A tryptophan on a β-strand is the most distinctive feature of this site on a DUF961 family protein from *Listeria*. The structures and binding outcomes on this page are all computed predictions and should not be taken as laboratory results.

Target sequence: MLQNIYFKESEFANLEFLGRNELEDLVEGNRQNRKTTHNCYKLMGTKHVGGLNVHIPSDVLVQPFETKTPVKLVNPVVQGIATRSQNGSIINWIVVADNIVPA
Starting binder, a 92-residue minibinder: DDDEKVSGSFQFEGLVDKNGDELADVVMLKGRFPKDGSPPTLTATTKDGKTIVETFEVDVDDDDDDDDDEELKKLPEAFLKKAVEVLKKLKQ

The two are predicted to dock like this:
Amino acid sequence: MLQNIYFKESEFANLEFLGRNELEDLVEGNRQNRKTTHNCYKLMGTKHVGGLNVHIPSDVLVQPFETKTPVKLVNPVVQGIATRSQNGSIINWIVVADNIVPA
Amino acid sequence: DDDEKVSGSFQFEGLVDKNGDELADVVMLKGRFPKDGSPPTLTATTKDGKTIVETFEVDVDDDDDDDDDEELKKLPEAFLKKAVEVLKKLKQ
């Protein structure tokens, strides 16, 4: 990743773990060779009361937090995800971090 | 089967560049790379309701052109570069 967008530290104040959100995992490949690249977790925070999806590389072991456990993000950034559509490729933003750790 | 997992829209607030300089808050930031040869576009919707569309360039090594899969890998980098520029201007 050569270009990133970052966050003010206060943006993720008082995050709490809500759970694993498998529906929003990132995957690569075609339908015969799909591979999950990132596991998605839902968090809640002072500025994210409706929930925040955070994507963690699938080879990182996130500890099994209980719901509402205080947590923090390691190196959160915004990244683009490109997908093919009928009219070409579409890029949408997501939040990626290196890990979720105890606050 | 043409869909891949795509993250849904959410508000992005508190954005900064690598130097810590503030960027505009957005509720949506989307890029498109049309098949018909039209220039790629960035669409940003700010928190206060403005929608802005700008074209941008995909930076490639040379004119030998890669295939479609290689361009797909380069789109996120070009998109984020343009996004930083646009969101910085909107903040000012």

That tryptophan is W93. Around it the target offers greasy residues (I5, F7, I91, V95), strand backbone open to hydrogen bonding, and charges at K8, E11, E28 and R84. The starting binder met W93 with F12, L29, F79 and L80, and paired its own backbone with the target's Y6, K8, S89 and I91. Each round compared one substitution, or several together, with the incumbent, the best design so far. The starting binder was the first incumbent.

### Round 1: V6L

V6, in a binder loop, packed against the target's N92. Predicted affinity flag for V6L: FLAT. The incumbent stayed. L6 made only light contact with W93 instead, and swapping one small greasy side chain for another at the edge of the contact probably changed little.

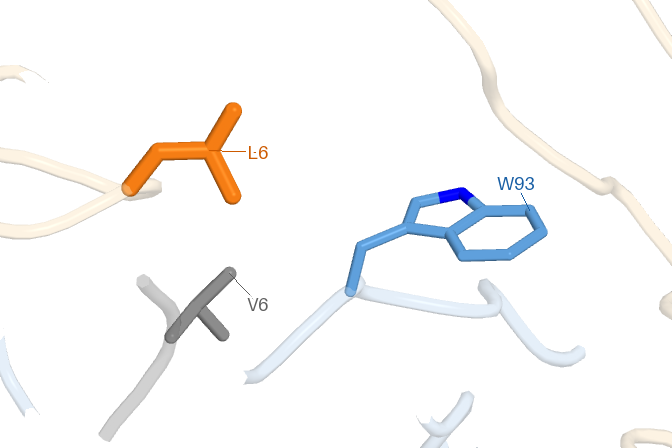
V6L with the old binder laid onto the new pose: old side chain gray, new one orange, the target's W93 blue. The close-ups each come from a single predicted structure, whose polar contacts are dashed; some don't hold up in repeat predictions, and the text doesn't count them.

### Round 2: G14A, P34N, D68E

G14 paired backbone to backbone with the target's K8, P34 brushed N87 and G88, and D68 sat lightly against R84. The triple variant's affinity was estimated to be close to the incumbent's, which was kept. A14 held the K8 pairing and added a backbone hydrogen bond to E11, while E68 formed a salt bridge with R84. The pose shifted as well, and F12 lost its packing on W93, which may have offset those gains.

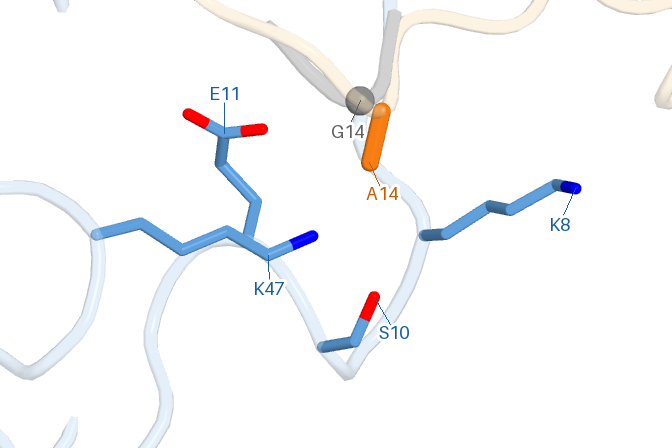
G14A beside the target's K8, S10, E11 and K47.

### Round 3: L87D

L87, on the binder's helix, lightly touched W93. Relative to the incumbent, L87D was predicted to bind much worse, so it was dropped. The model settled on no reliable pose, leaving no new contacts to read. A likely reason is that a negative charge replaced a greasy side chain beside the tryptophan.

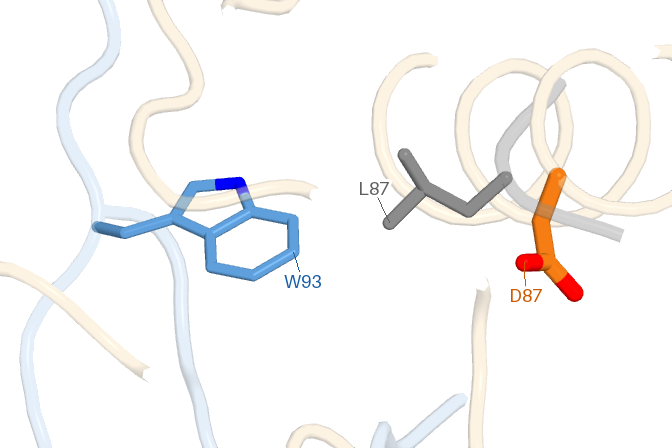
L87D laid onto the earlier design's pose, with the target's W93.

### Round 4: K18R, F33I

K18 packed on the target's Y6, and F33 paired backbone to backbone with S89. Computed for K18R with F33I: essentially unaltered binding. The incumbent stayed. R18 still packed on Y6, and I33 kept the S89 pairing while adding some packing there. Both substitutions preserved the general character of the side chain, which fits the small effect.

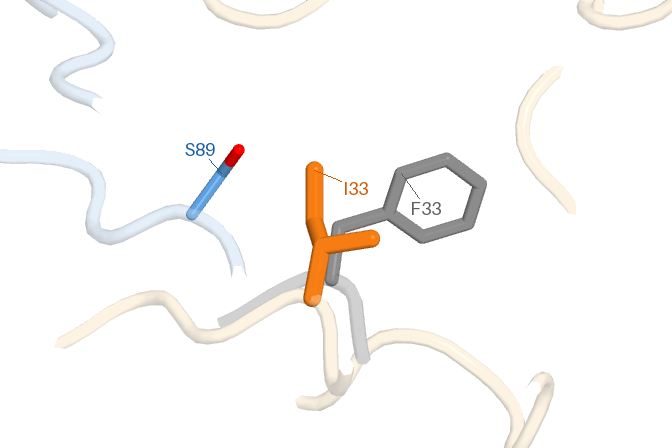
F33I beside the target's S89.

### Round 5: K5I

K5 had no steady contact with the target. Predicted affinity flag for K5I: FLAT. The incumbent was retained. I5 of the binder packed on the target's S89, but the pose moved, and the binder lost K30's packing on I90 and G31's backbone pairing with I91. Those losses may have cancelled the new contact.

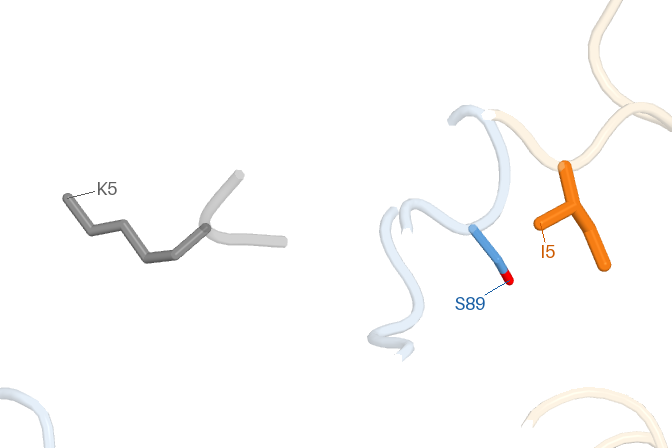
K5I with the old binder laid onto the new pose, beside the target's S89.

### Round 6: E22F

E22 packed on the target's K8 and formed a salt bridge with it. The E22F variant's affinity was estimated to be lower than the incumbent's, and it was not carried forward. F22 still packed on K8, but the salt bridge was gone. An uncharged ring cannot replace the negative charge that paired with this lysine, which is the likely reason.

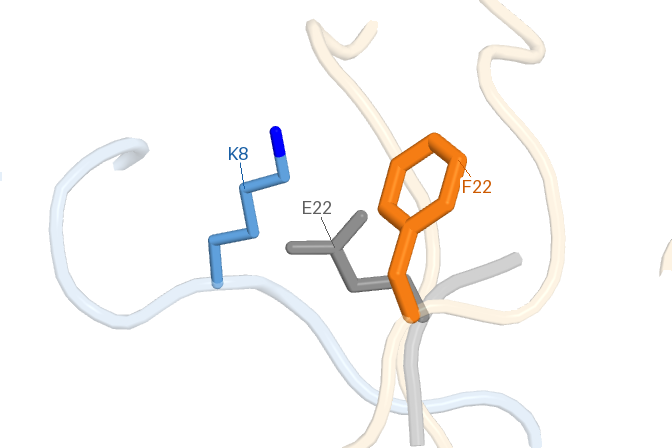
E22F beside the target's K8.

### Round 7: V6Y, L75W, L87W

V6 packed on the target's N92, L75 lightly touched S89 and I91, and L87 lightly touched W93. Relative to the incumbent, the triple variant was predicted to bind much worse, and it was set aside. Y6 only grazed S89 and I91, though W75 packed on I91 and W87 on I5. The pose shifted, and F10 and L23 lost their packing on V95 and I5. Three larger side chains at once may have been too bulky, but the round cannot say which did the harm.

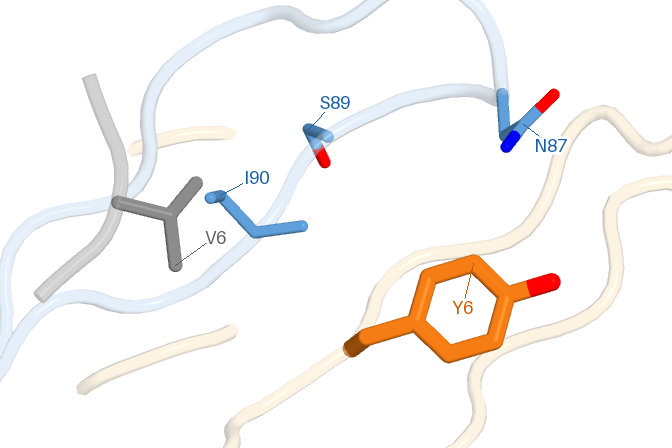
V6Y with the old binder laid onto the new pose, beside the target's N87, S89 and I90.

### Round 8: D68W, L80H

D68 lightly touched the target's R84, and L80 packed on Q3 and W93. Computed for D68W with L80H: about the same binding. The incumbent stayed. W68 packed on R84. H80 packed on Q3 and I5, and its side chain hydrogen-bonded to W93 and to the backbone of N4. These polar contacts may roughly have balanced the leucine packing lost from W93.

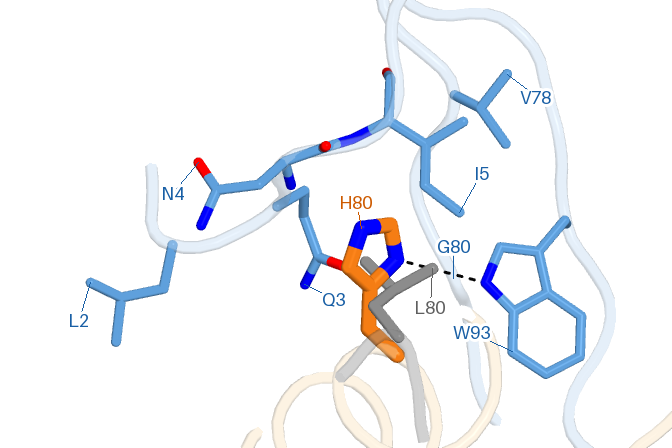
L80H among the target's L2, Q3, N4, I5, V78, G80 and W93.

### Round 9: L23I, K35R

L23 packed on the target's I5, and K35 on G88. Predicted affinity flag for L23I with K35R: DOWN. The incumbent was kept. I23 still packed on I5, and R35 gained backbone pairing with N87 but placed its positive charge near R84. The pose also shifted, costing G14's pairing with K8 and F12's packing on W93. Those losses are the likelier reason, though neither substitution was isolated.

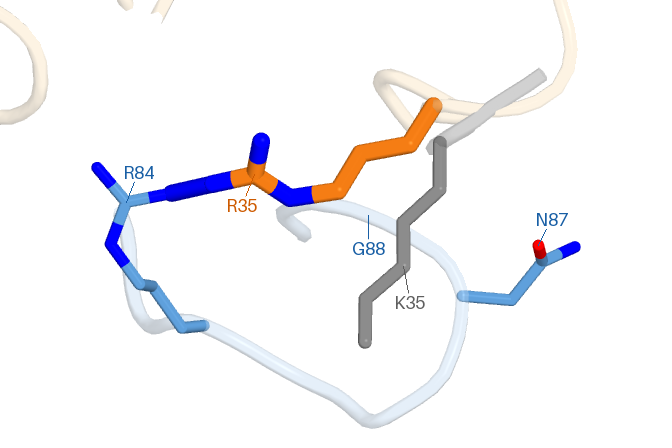
K35R with the old binder laid onto the new pose, beside the target's R84, N87 and G88.

### Round 10: F33Y

F33 paired backbone to backbone with the target's S89. The F33Y variant's affinity was estimated to be higher than the incumbent's, so it became the new incumbent. Y33 kept the same pairing, and no new contact was listed. The contacts therefore do not explain the gain; the added hydroxyl may simply suit the polar surroundings of S89.

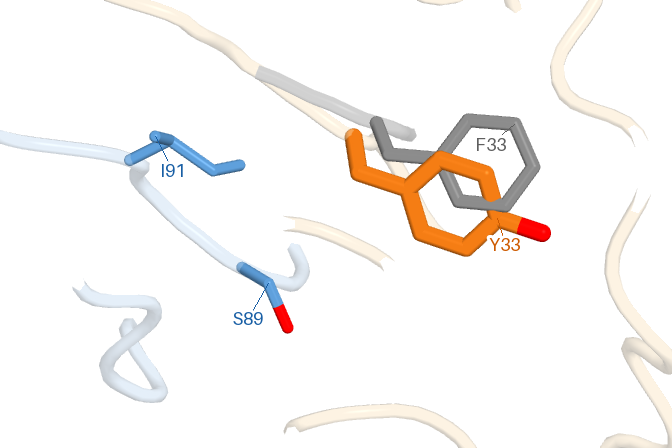
F33Y beside the target's S89 and I91.

### Round 11: R32I, K35Q, P76E

In the F33Y incumbent, R32 lightly touched the target's S89 and I91, K35 paired with N87 and packed on G88, and P76 packed on G80, I81 and A82. Relative to the incumbent, this triple variant was predicted to bind about the same, and it was not adopted. Q35 kept both of K35's contacts, and E76's side chain added a hydrogen bond to the backbone of A82. K30 lost its packing on I90, which may have cancelled that gain.

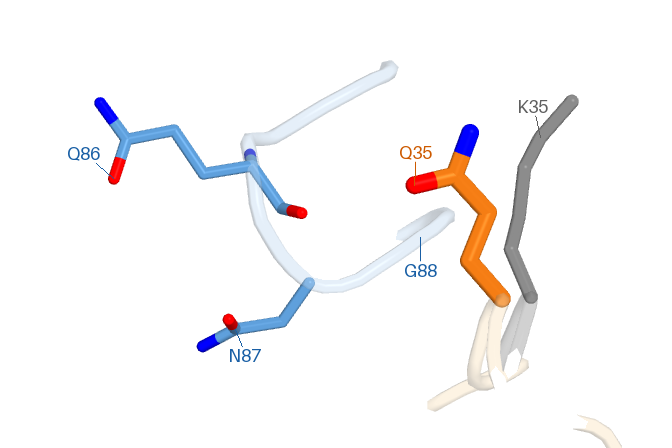
K35Q beside the target's Q86, N87 and G88.

### Round 12: K18R, K30L, F79N

K18 lightly touched the target's M1, N4 and Y6, K30 packed on I90, and F79 packed on I91 and W93. Computed for the three together: far weaker binding. The incumbent stayed. No dependable pose emerged, so there were no contacts to compare. K18R had been tolerated in round 4, so suspicion falls on the other two, perhaps most on the polar asparagine replacing an aromatic ring at W93.

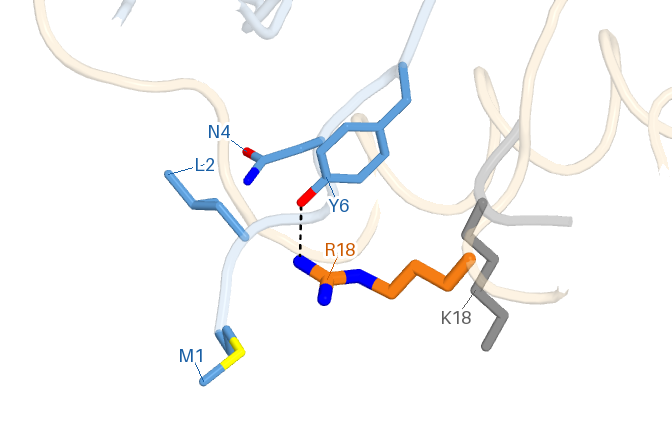
K18R beside the target's M1, L2, N4 and Y6.

### Round 13: L29A, K35E, L87M

L29 packed on the target's W93 and hydrogen-bonded to it through its backbone, K35 paired with N87 and packed on G88, and L87 lightly touched I5. Predicted affinity flag for the triple variant: DOWN. The incumbent was retained. A29 and E35 kept the same kinds of contact, and M87 now packed on W93. Alanine offers less greasy surface to the tryptophan, which may have contributed, but the substitutions were not separated.

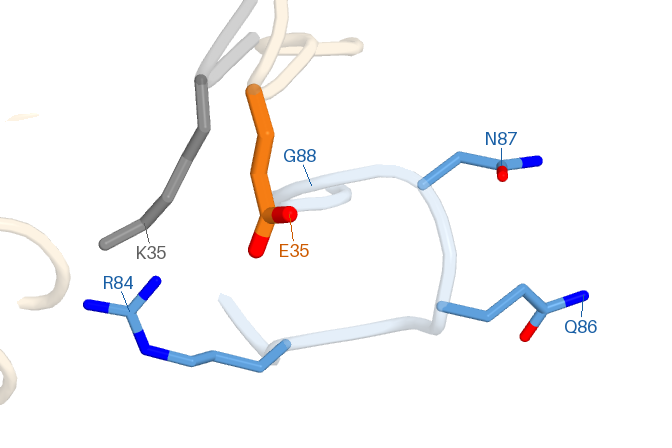
K35E beside the target's R84, Q86, N87 and G88.

### Round 14: D69E

D69 had no steady contact with the target. The D69E variant's affinity was estimated to be close to the incumbent's, which was kept. E69's side chain hydrogen-bonded to the backbone of G29. One polar contact at the rim was probably worth little by itself.

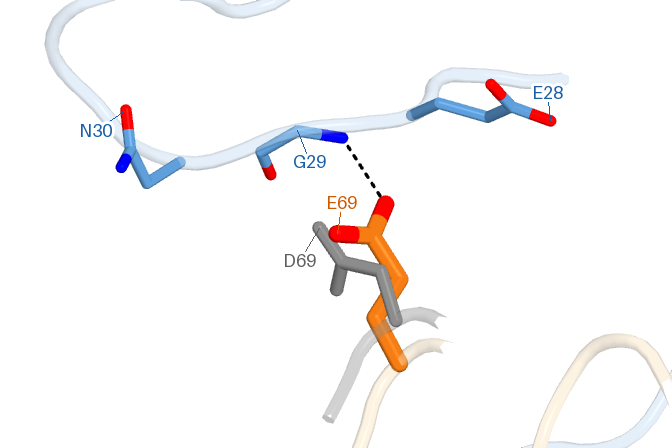
D69E beside the target's E28, G29 and N30.

### Round 15: D3V, K35E, F79I

D3 formed a salt bridge with the target's K42, K35 paired with N87 and packed on G88, and F79 packed on I91 and W93. Relative to the incumbent, the triple variant was predicted to bind worse, and it was dropped. V3 touched nothing steadily, E35 gained a salt bridge with R84, and I79 still packed on I91 and W93. Losing the K42 salt bridge and an aromatic ring at W93 may have outweighed the new one, though the shares are unknown.

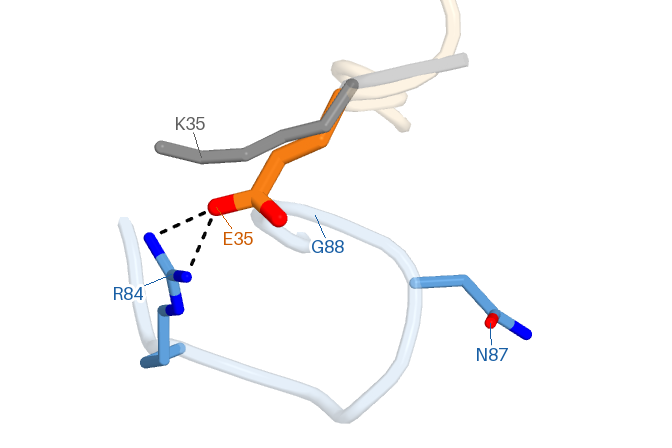
K35E beside the target's R84, N87 and G88.

### Round 16: V16Y

V16 paired backbone to backbone with the target's Y6 and packed on Y6, F7 and K8. Computed for V16Y: roughly unaltered binding. The incumbent stayed. Y16 reproduced every one of those contacts, which fits the small effect.

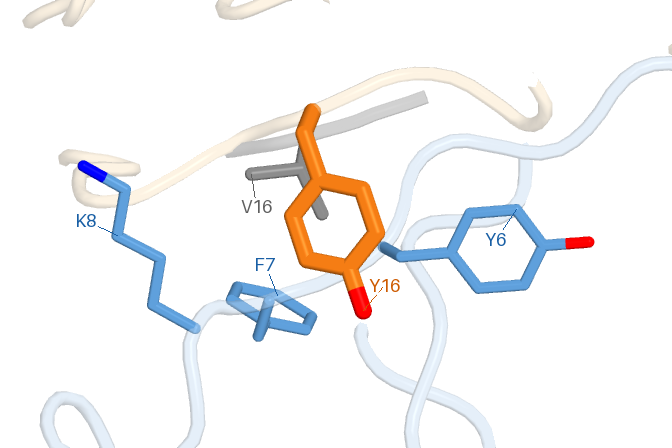
V16Y beside the target's Y6, F7 and K8.

### Round 17: V84I

V84 packed on the target's I5. Predicted affinity flag for V84I: FLAT. The incumbent was kept. I84 still packed on I5 and reached Q3 too, but the slightly larger greasy side chain probably added too little to register.

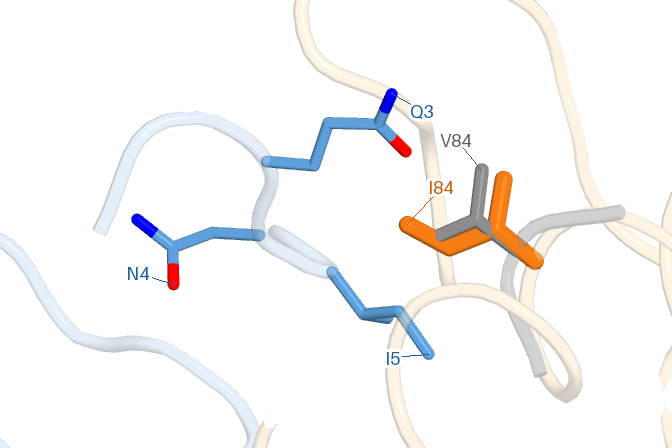
V84I beside the target's Q3, N4 and I5.

### Round 18: P76A, L80Q, V84I

P76 packed on the target's G80, I81 and A82, L80 on Q3, N4, I5 and W93, and V84 on I5. The triple variant's affinity was estimated to be higher than the incumbent's, and it took over that role. A76 touched its neighbors only lightly. Q80's side chain hydrogen-bonded to W93 and to the backbone of Q3, V78 and G80, while still packing on I5. V84I alone had changed little, so those polar contacts are a plausible source of the gain, but P76A was never isolated.

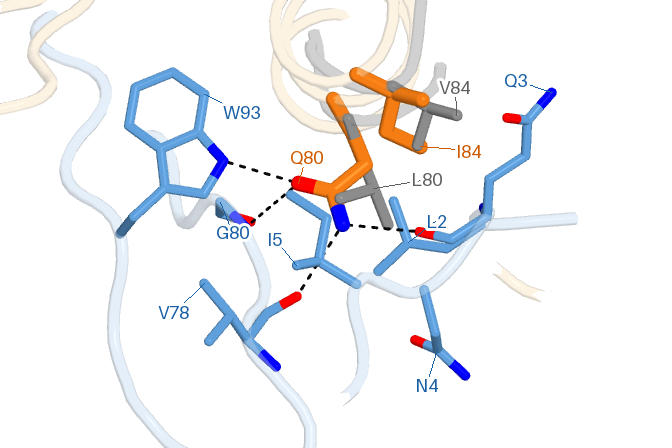
L80Q and V84I among the target's L2, Q3, N4, I5, V78, G80 and W93.

### Round 19: E13T, V16Y

E13 held its negative charge near the target's E11, and V16 paired with Y6 and packed on Y6, F7 and K8. Relative to the incumbent, the pair was predicted to bind better, and it was carried forward. T13 hydrogen-bonded to E11, while Y16 kept the valine's contacts. Relief of the like-charge repulsion is the likely reason, since V16Y alone had been flat in an earlier incumbent, but E13T was not tried by itself.

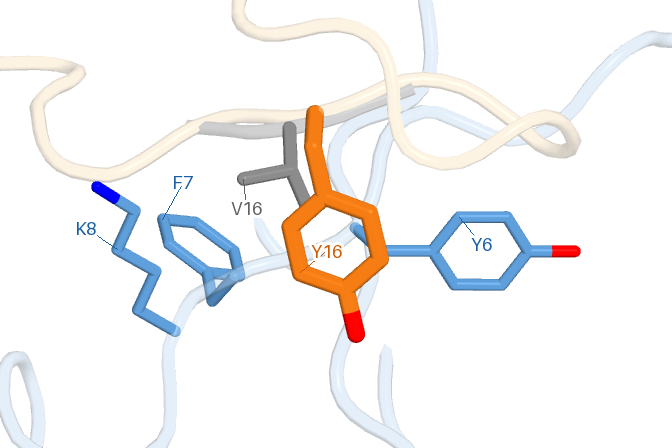
V16Y beside the target's Y6, F7 and K8.

### The best design

The round 19 variant was the overall best, predicted to bind far better than the starting binder. It carries E13T, V16Y, F33Y, P76A, L80Q and V84I.

Final binder: DDDEKVSGSFQFTGLYDKNGDELADVVMLKGRYPKDGSPPTLTATTKDGKTIVETFEVDVDDDDDDDDDEELKKLAEAFQKKAIEVLKKLKQ

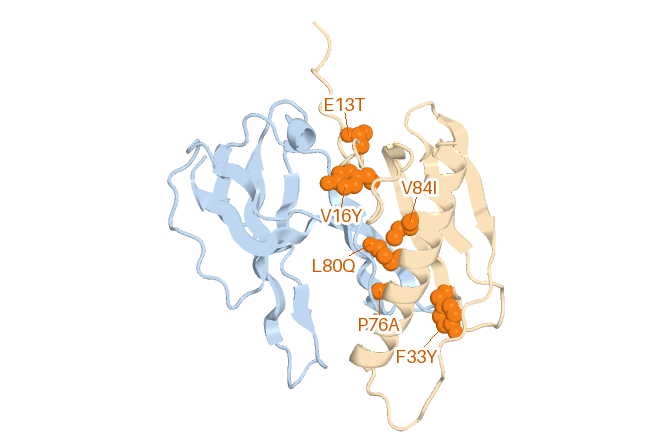
The whole final complex, target pale blue and binder pale orange, with the side chains that differ from the start as orange spheres.

### What this target wants from a binder

The predictions favor a greasy, partly aromatic surface around the target's W93. In the final model F12, L29, L42, F79 and A83 pack there. Position 87 seems to need a greasy side chain: aspartate was predicted to be very harmful, and tryptophan and methionine appeared only in losing combinations. F79 is best left aromatic, with the caution that its replacements were never tested alone. L15, L23 and I84 supply greasy contact to I5.

Position 80 appears to suit a side chain that can hydrogen-bond as well as pack. Glutamine there came with a predicted gain, while histidine, in other company, was neutral. The binder's backbone pairing with Y6, K8, S89 and I91 is worth preserving, and tyrosine at position 33 was the one single substitution predicted to help.

Charge should complement the target. A negative residue at position 22 suits K8, and D68 and E71 face R84 while K73 faces E28. Near E11, an uncharged hydrogen-bonding residue such as threonine looks preferable to glutamate. Lysine at position 35 remains the safest choice: glutamine was tolerated, while arginine and glutamate appeared only in losing combinations, even when glutamate gained a salt bridge.

The main things to avoid are a charge at position 87, probably a polar residue at position 79, loss of the K8 salt bridge, and several bulky changes at once. Small greasy swaps at positions 6 and 84 were predicted to matter little.